# Minibinder mutations against a Weeksellaceae WG repeat-containing protein

## The starting design

The starting design is a 64-residue, three-helix minibinder set against a WG repeat-containing protein from Weeksellaceae. All structures and binding outcomes here are computed, not measured.

Target sequence: MEDFKIEVFRDEEIYYRKLGKLLYHGFFIVEKDKKFVITDEFFNVITKGMFDEIKPAFRNHFWGRLNEHWRLYNMENHTVGHYAFKFVDTFILDFANVSIDGTAFGFCNRKGNFVIEAQYGAGAYLGMNYFLISKGNEFAVIDKNENFIIPFSCGDAPTFSVVIQQILKNKKPLKEWLRL

Starting binder sequence: MSEEELREVVSSLMEIFDDYMESGKSKDEFYDDLFEKLAHFNEEERQEALDRFGDKVNRSIRRR

The two are predicted to dock like this:
């Protein structure tokens, strides 16, 4: 493993350019020669090798890509979970949108286990255990038990606010809201 | 509605959300609290408030 501290002093812009912000308290993502490592706040390399790409995952964890596959790592450079993914997203709270094969997506938890099995197009976690999923040009929203909150339909992807509005309308019809 | 009024409403909605996230409240209680805060606004005002609320929730959950 090369000593990235020497290369960093050569050019601070290269050191932080693309990933050049502190992603997690006390850790930096550092690029050298189109490869990536993680350093501590003193620029000691903590990864055992270099990755083709590094993405933030959640606190004290990162996604590392090797040979077209992503794995979840902790800051002790141990893999978390058993899956290698073709596609990963940053965690939003407890969940990340992931795909093993690059075509079927699901959601994994912080232990790297699926909570929504890989069966949909690309999606996003919306919060409060609501999951945006897709199929072709259609979007839907499901809960953690895969109950549909918003069925598949064409148009813009539902946002968190759309989900909340739908639930409020179902709970109390608009005609029962106070007149303004 | 004024921008000041909108900010006050959205702040109240965020307090309800933060309380839900930190408490043992049910989703039903959360939705009831939201409904009470929004009940006297017209549809356009509710939409505007909920859109901004949703943006703030997104930012909040991405920071955690």
């Amino acid at each position: 493993m090369e000593d990235f501290k020497i290369e960093v002093f050569r050019d601070e812009e290269i050191y932080y350019r693309k990933l050049g912000k502190l992603l997690y308290h006390g850790f930096f993502i550092v690029e050298k020669d189109k490869k990536f490592v993680i350093t501590d706040e003193f620029f000691n390399v903590i990864t055992k090798g270099m990755f083709d790409e590094i993405k933030p995952a959640f606190r004290n964890h990162f996604w590392g890509r090797l040979n077209e596959h992503w794995r979840l790592y902790n800051m002790e450079n141990h893999t978390v979970g058993h899956y290698a993914f073709k596609f990963v997203d940053t965690f939003i709270l407890d969940f990340a949108n992931v795909s093993i094969d690059g075509t079927a997506f699901g959601f994994c938890n912080r232990k790297g286990n699926f909570v929504i099995e890989a069966q949909y197009g690309a999606g996003a976690y919306l919060g409060m255990n609501y999951f945006l999923i897709s199929k072709g040009n259609e979007f839907a929203v499901i809960d953690k038990n895969e109950n549909f909150i918003i069925p598949f339909s064409c148009g813009d992807a539902p946002t968190f606010s759309v989900v909340i509005q739908q639930i409020l309308k179902n709970k109390k019809p608009l005609k029962e809201w106070l007149r303004l | 509605m004024s921008e000041e009024e909108l900010r006050e409403v959205v702040s109240s909605l965020m307090e309800i959300f933060d309380d839900y996230m930190e408490s043992g409240k049910s989703k039903d209680e959360f939705y009831d609290d939201l409904f009470e805060k929004l009940a006297h606004f017209n549809e356009e005002e509710r939409q505007e408030a909920l859109d901004r609320f949703g943006d703030k929730v997104n930012r909040s959950i991405r920071r955690r």

Binder helix 1 and the start of helix 2 surround the target's loop residue M128. Helix 2 continues along the target helix bearing I164, I167, L168 and K171, while helix 3 runs from the target's W177 past Q165, S161 and F160 to I92 and L93. Each round applies mutations to the binder and compares the result with the running best.

## Round 1: L34->K, D51->E

Binder L34 rests against target L168, and binder D51 hydrogen-bonds to target S161. With both replaced, predicted binding is greatly reduced, and no reliable pose emerges. Lysine may bring charge into a hydrophobic patch, or glutamate may overshoot its partner.

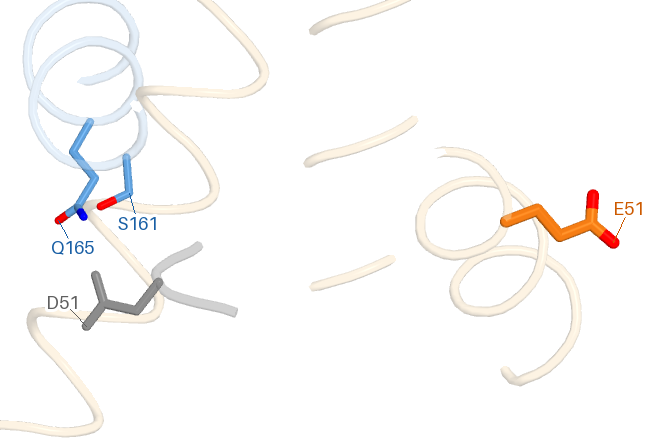
D51->E near target S161 and Q165, with the variant overlaid on the earlier pose (old side chain gray, new orange, target residues blue). The close-ups each come from a single predicted structure, whose polar contacts are dashed; the text goes by what most predictions agree on, which may be fewer bonds.

## Round 2: K27->N, Y31->F, D51->N

Binder K27 hydrogen-bonds to target Y130 and the M128 backbone, and D51 to target S161. Binder Y31 lies against target M128, I164, I167 and K171 and hydrogen-bonds to Y130.

The variant is expected to be a much stronger binder and becomes the running best. N27 keeps the hydrogen bonds, and N51 switches to target Q165. F31 exchanges its hydrogen bond for packing with Y130, leaves M128 and gains L168. A ring without a hydroxyl may suit this largely nonpolar pocket, though the three mutations share the credit.

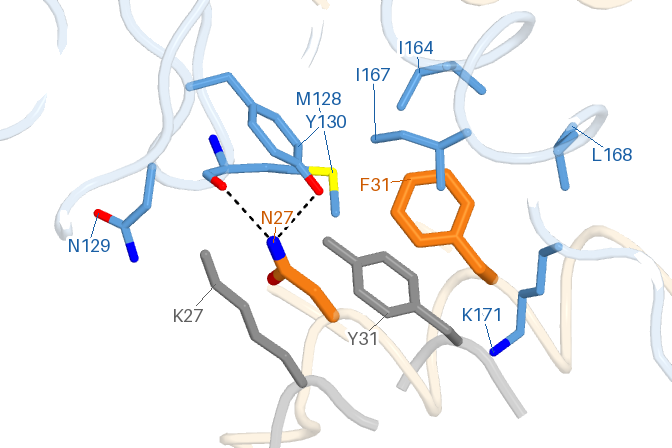
Y31->F and K27->N with target M128, Y130, I164, I167, L168 and K171.

## Round 3: Y20->L, L50->M

Binder Y20 contacts target M128, and binder L50 meets target Q165 and L168. The pair is predicted to be severely damaging, leaving the placement uncertain. Both replacements are hydrophobic, so shape may matter at one or both sites.

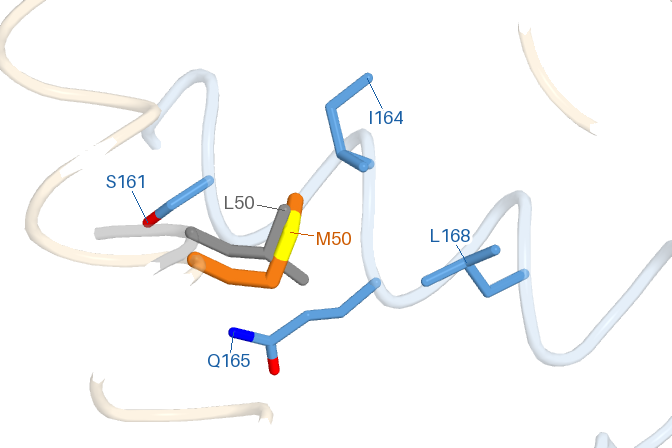
L50->M beside target I164, Q165 and L168.

## Round 4: F31->V, Q47->E, R62->L

Binder F31 fills the pocket between target Y130 and L168, while binder Q47 and R62 only graze target Q165 and I92, respectively. Predicted binding is sharply reduced, without a dependable pose. Valine probably leaves much of the pocket empty, although the other mutations could contribute.

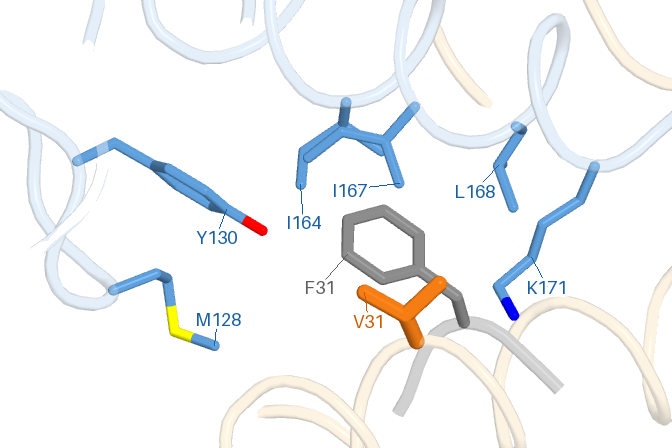
F31->V among target Y130, I164, I167 and L168.

## Round 5: F31->Y, L34->M

Binder F31 and L34 both contact target L168. This variant is expected to be a far weaker binder and cannot be placed reliably. The restored hydroxyl may be costly to bury, or methionine may fit less well than leucine.

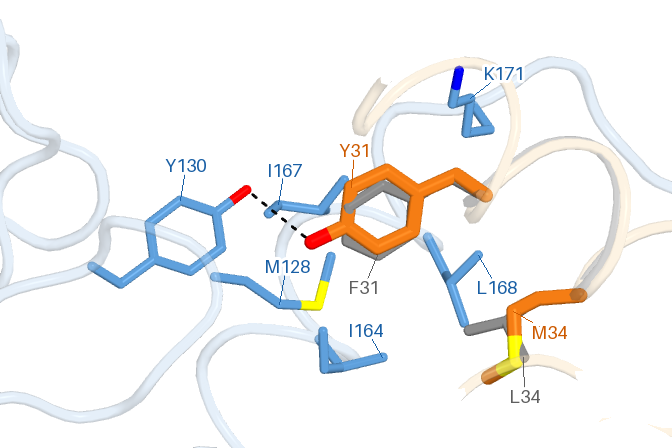
F31->Y and L34->M near target Y130, I164 and L168.

## Round 6: F17->M, L50->K

Binder F17 leans on target M128, and binder L50 on target Q165 and L168. Predicted binding is heavily reduced, and the model settles on no clear arrangement. Losing the ring beside M128 or putting a charge beside L168 could each be responsible.

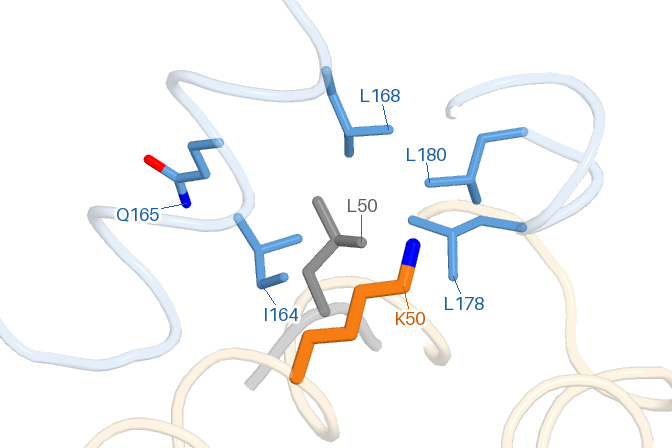
L50->K near target I164, Q165 and L168.

## Round 7: E36->D, I61->F

Binder E36 has no lasting target contact, while binder I61 sits against target I92 and L93. The variant is expected to be a weaker binder. D36 stays off the target, and F61 keeps L93, loses I92 and reaches L126, G127 and F160. Despite that reach, a rigid ring may sit awkwardly here.

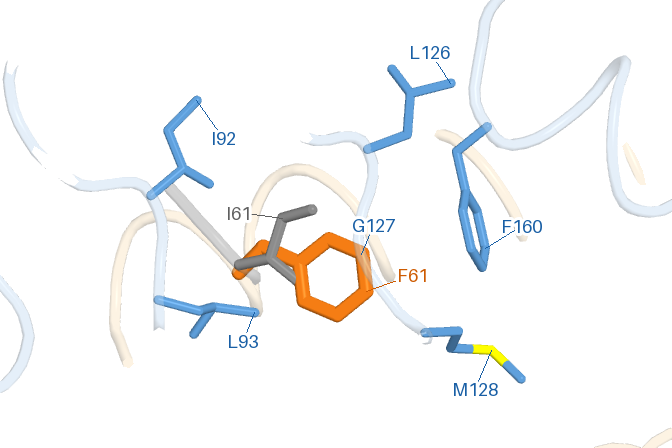
I61->F among target I92, L93, L126, G127 and F160.

## Round 8: F35->M, F53->L

Binder F35 covers target L168 and K171, and binder F53 brushes target F160. The mutations are predicted to be tolerated, leaving the running best in place. M35 keeps both partners and adds P173, while L53 drifts out of contact. Elsewhere, binder D28 pairs with K171, F31 gains M128 and L34 loses L168. Neither replaced ring appears essential.

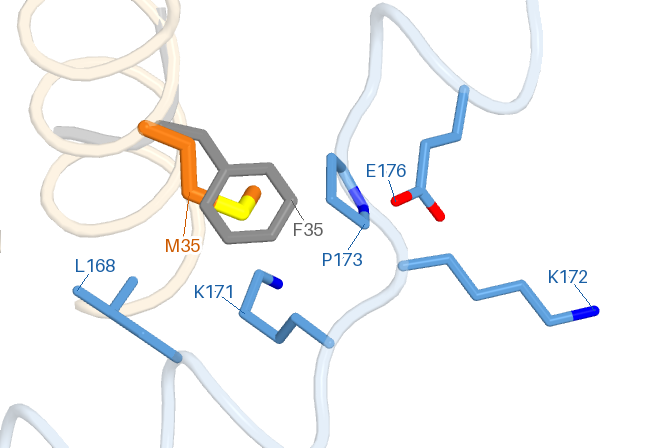
F35->M beside target L168, K171 and P173.

## Round 9: Y20->F, D28->S

Binder Y20 lies against target M128, and binder D28 skims target K171. Predicted binding is reduced. F20 and S28 keep those contacts, and binder F31 gains M128, so the contacts do not explain the decline. The lost hydroxyl or the lost negative charge near K171 may matter.

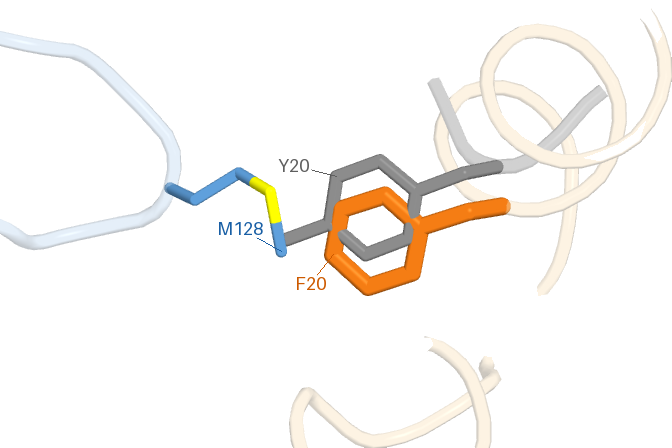
Y20->F against target M128.

## Round 10: F30->L, F31->Y

Binder F30 contacts target M128, next to binder F31 in its pocket. This combination is predicted to be highly damaging and yields no trustworthy pose. Tyrosine's recurrence from round 5 casts suspicion on its hydroxyl, but leucine may also cover M128 less fully.

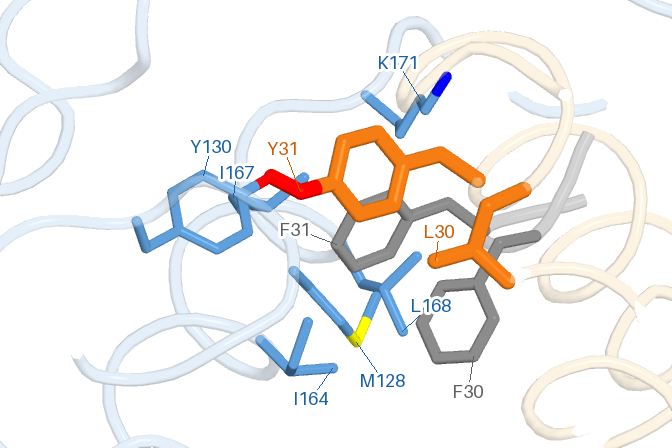
F31->Y and F30->L near target M128, Y130 and I164.

## Round 11: F31->E, R63->S

Binder F31 contacts target Y130, I164, I167, L168 and K171, whereas binder R63 has no consistent partner. A much weaker binder is expected, with its position unresolved. Glutamate among nonpolar side chains is the likelier cause, even with K171 nearby.

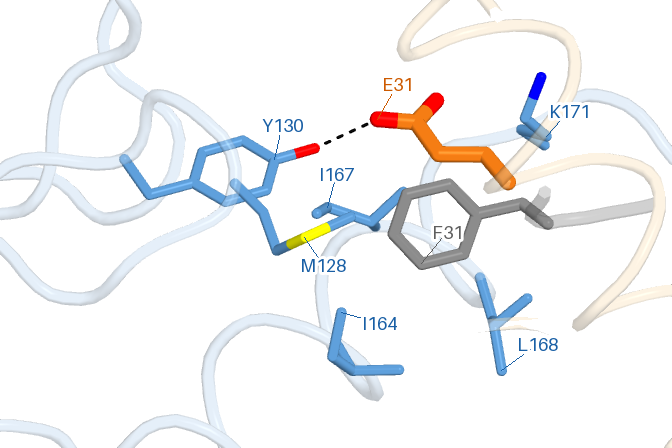
F31->E among target I164, I167, L168 and K171.

## Round 12: F31->V, D32->E, V57->I

Binder F31 occupies the pocket, D32 forms a salt bridge with target K171, and V57 meets target F160. Predicted binding is drastically reduced, and the pose is unreliable. As in round 4, valine may be too small, though it is again not tested alone.

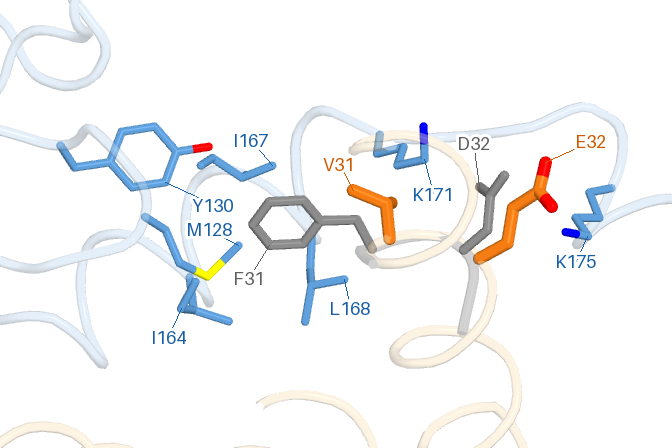
F31->V and D32->E near target I164, L168 and K171, overlaid on the earlier pose.

## Round 13: D32->E, F53->L

Binder D32 pairs with target K171, and binder F53 has slight contact with target F160. Predicted binding is essentially unchanged, so the running best stands. Neither new residue holds a target contact, but binder D28 takes over the salt bridge, which may compensate. D32->E alone is therefore unlikely to explain round 12.

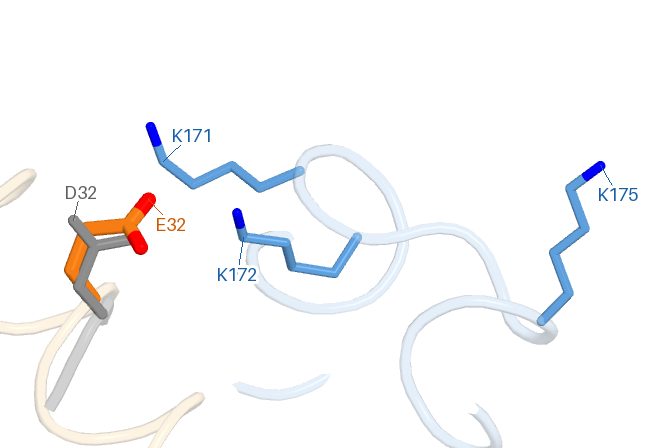
D32->E near target K171, K172 and K175.

## Round 14: F35->L, R63->K

Binder F35 lies over target L168 and K171, while binder R63 stays clear of the target. Both mutations together are predicted to be tolerated, but are not carried forward. L35 retains only K171, K63 remains unengaged, and binder F31 gains M128. Position 35 seems forgiving about size.

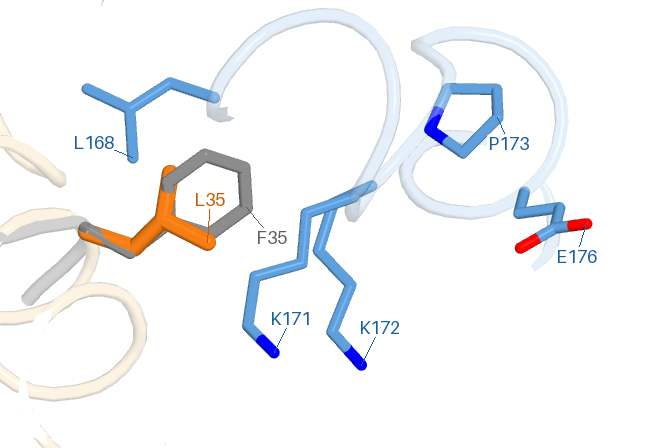
F35->L beside target L168 and K171.

## Round 15: D28->W, D32->L

Binder D28 sits at the edge of target K171's reach, and binder D32 forms a salt bridge with it. The variant is expected to be a far weaker binder, lacking a credible pose. Removing both acids probably deprives K171 of a partner, and tryptophan's bulk may also interfere.

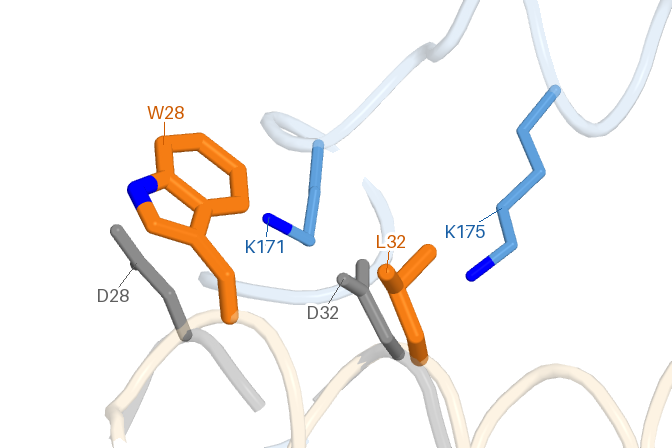
D28->W and D32->L near target K171 and K175, overlaid on the earlier pose.

## Round 16: N27->Q, F35->K, N51->D

Binder N27 hydrogen-bonds to target Y130 and the M128 backbone, F35 contacts target L168 and K171, and N51 hydrogen-bonds to target Q165.

Predicted binding is about the same, and the running best is kept. Q27 preserves the hydrogen bonds, D51 bonds to S161 and Q165, and K35 lies against L168 and W177. These contacts may offset the loss of the binder's D32 salt bridge, F31's contact with Y130 and L34's with L168.

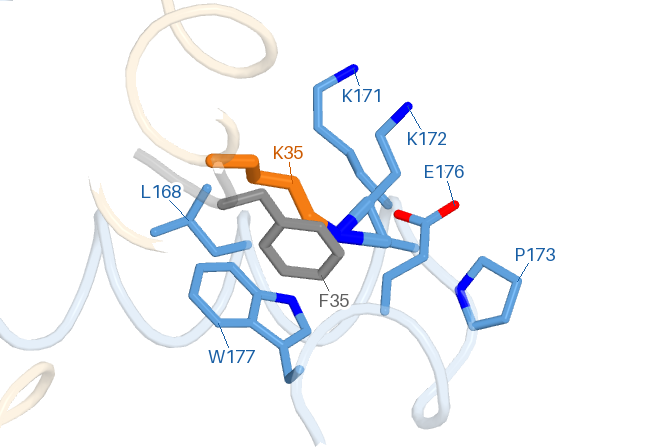
F35->K near target L168, K171 and W177.

## Round 17: F17->W, I61->M

Binder F17 rests on target M128, and binder I61 on target I92 and L93. The pair is predicted to be advantageous and becomes the running best. W17 keeps M128 and adds F160, M61 trades I92 for L126 and G127, and binder F31 gains M128. The larger ring may cover more surface, and flexible methionine may fit where phenylalanine did not, but neither is isolated.

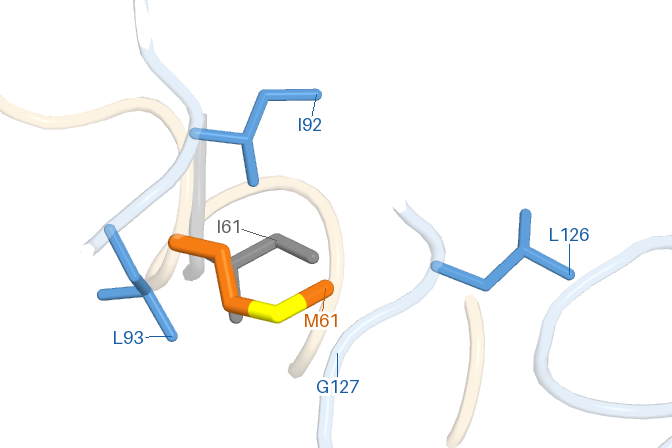
I61->M among target I92, L93, L126 and G127.

## Round 18: Q47->K, S60->D

Binder Q47 just reaches target Q165, and binder S60 makes no sustained contact. Predicted binding is improved, making this the running best. K47 remains marginal and D60 stays off the target, while binder R64 gains contact with target L93. The mutated residues' contacts do not explain the gain.

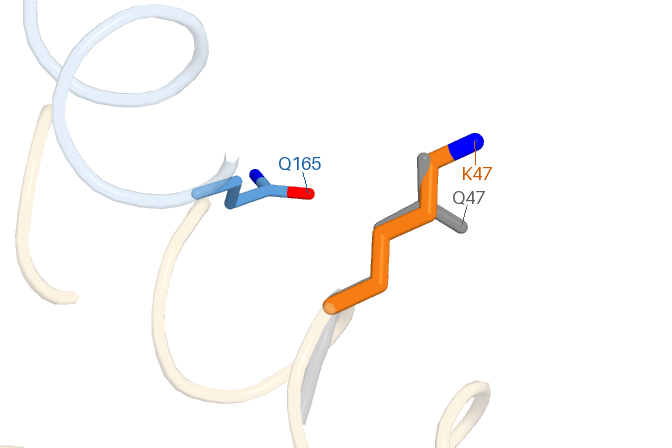
Q47->K beside target Q165.

## The resulting design

The round 18 design is the overall best. It carries F17->W, K27->N, Y31->F, Q47->K, D51->N, S60->D and I61->M, has a confidently modelled interface, and is expected to be a much stronger binder than the start.

Final binder sequence: MSEEELREVVSSLMEIWDDYMESGKSNDEFFDDLFEKLAHFNEEERKEALNRFGDKVNRDMRRR

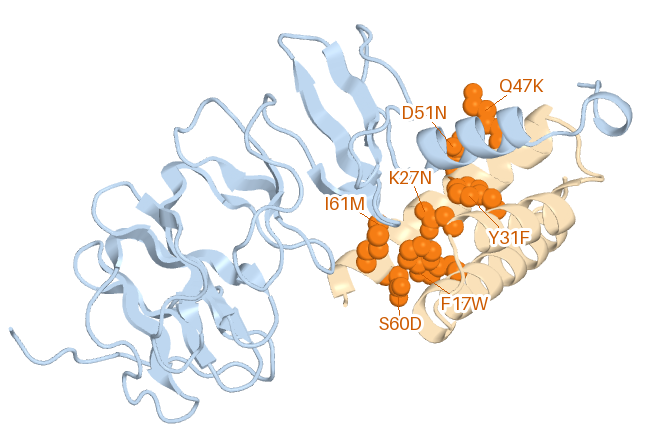
The final complex, with the target pale blue, the binder pale orange and side chains that differ from the start as orange spheres.

## What the target wants

The predictions favor phenylalanine at binder position 31, in the pocket formed by target M128, Y130, I164, I167, L168 and K171. They also favor aromatics around M128 (binder W17, Y20 and F30), leucines at binder positions 34 and 50 against L168, and binder V57 against F160. Methionine at binder position 61 suits the strand and loop surface of target I92, L93, L126 and G127.

For polar contacts, they favor an amide at binder position 27 for target Y130 and the M128 backbone, asparagine or aspartate at 51 for target S161 and Q165, and acids at 28 and 32 near target K171. Binder positions 35, 53 and 63 accept the substitutions seen in the neutral rounds.

The predictions argue against valine, glutamate or tyrosine at binder position 31, lysine or methionine at 34 or 50, phenylalanine at 61, losing the rings around M128, and removing both acids near K171. Every round combines mutations, so these single-position preferences remain inferences.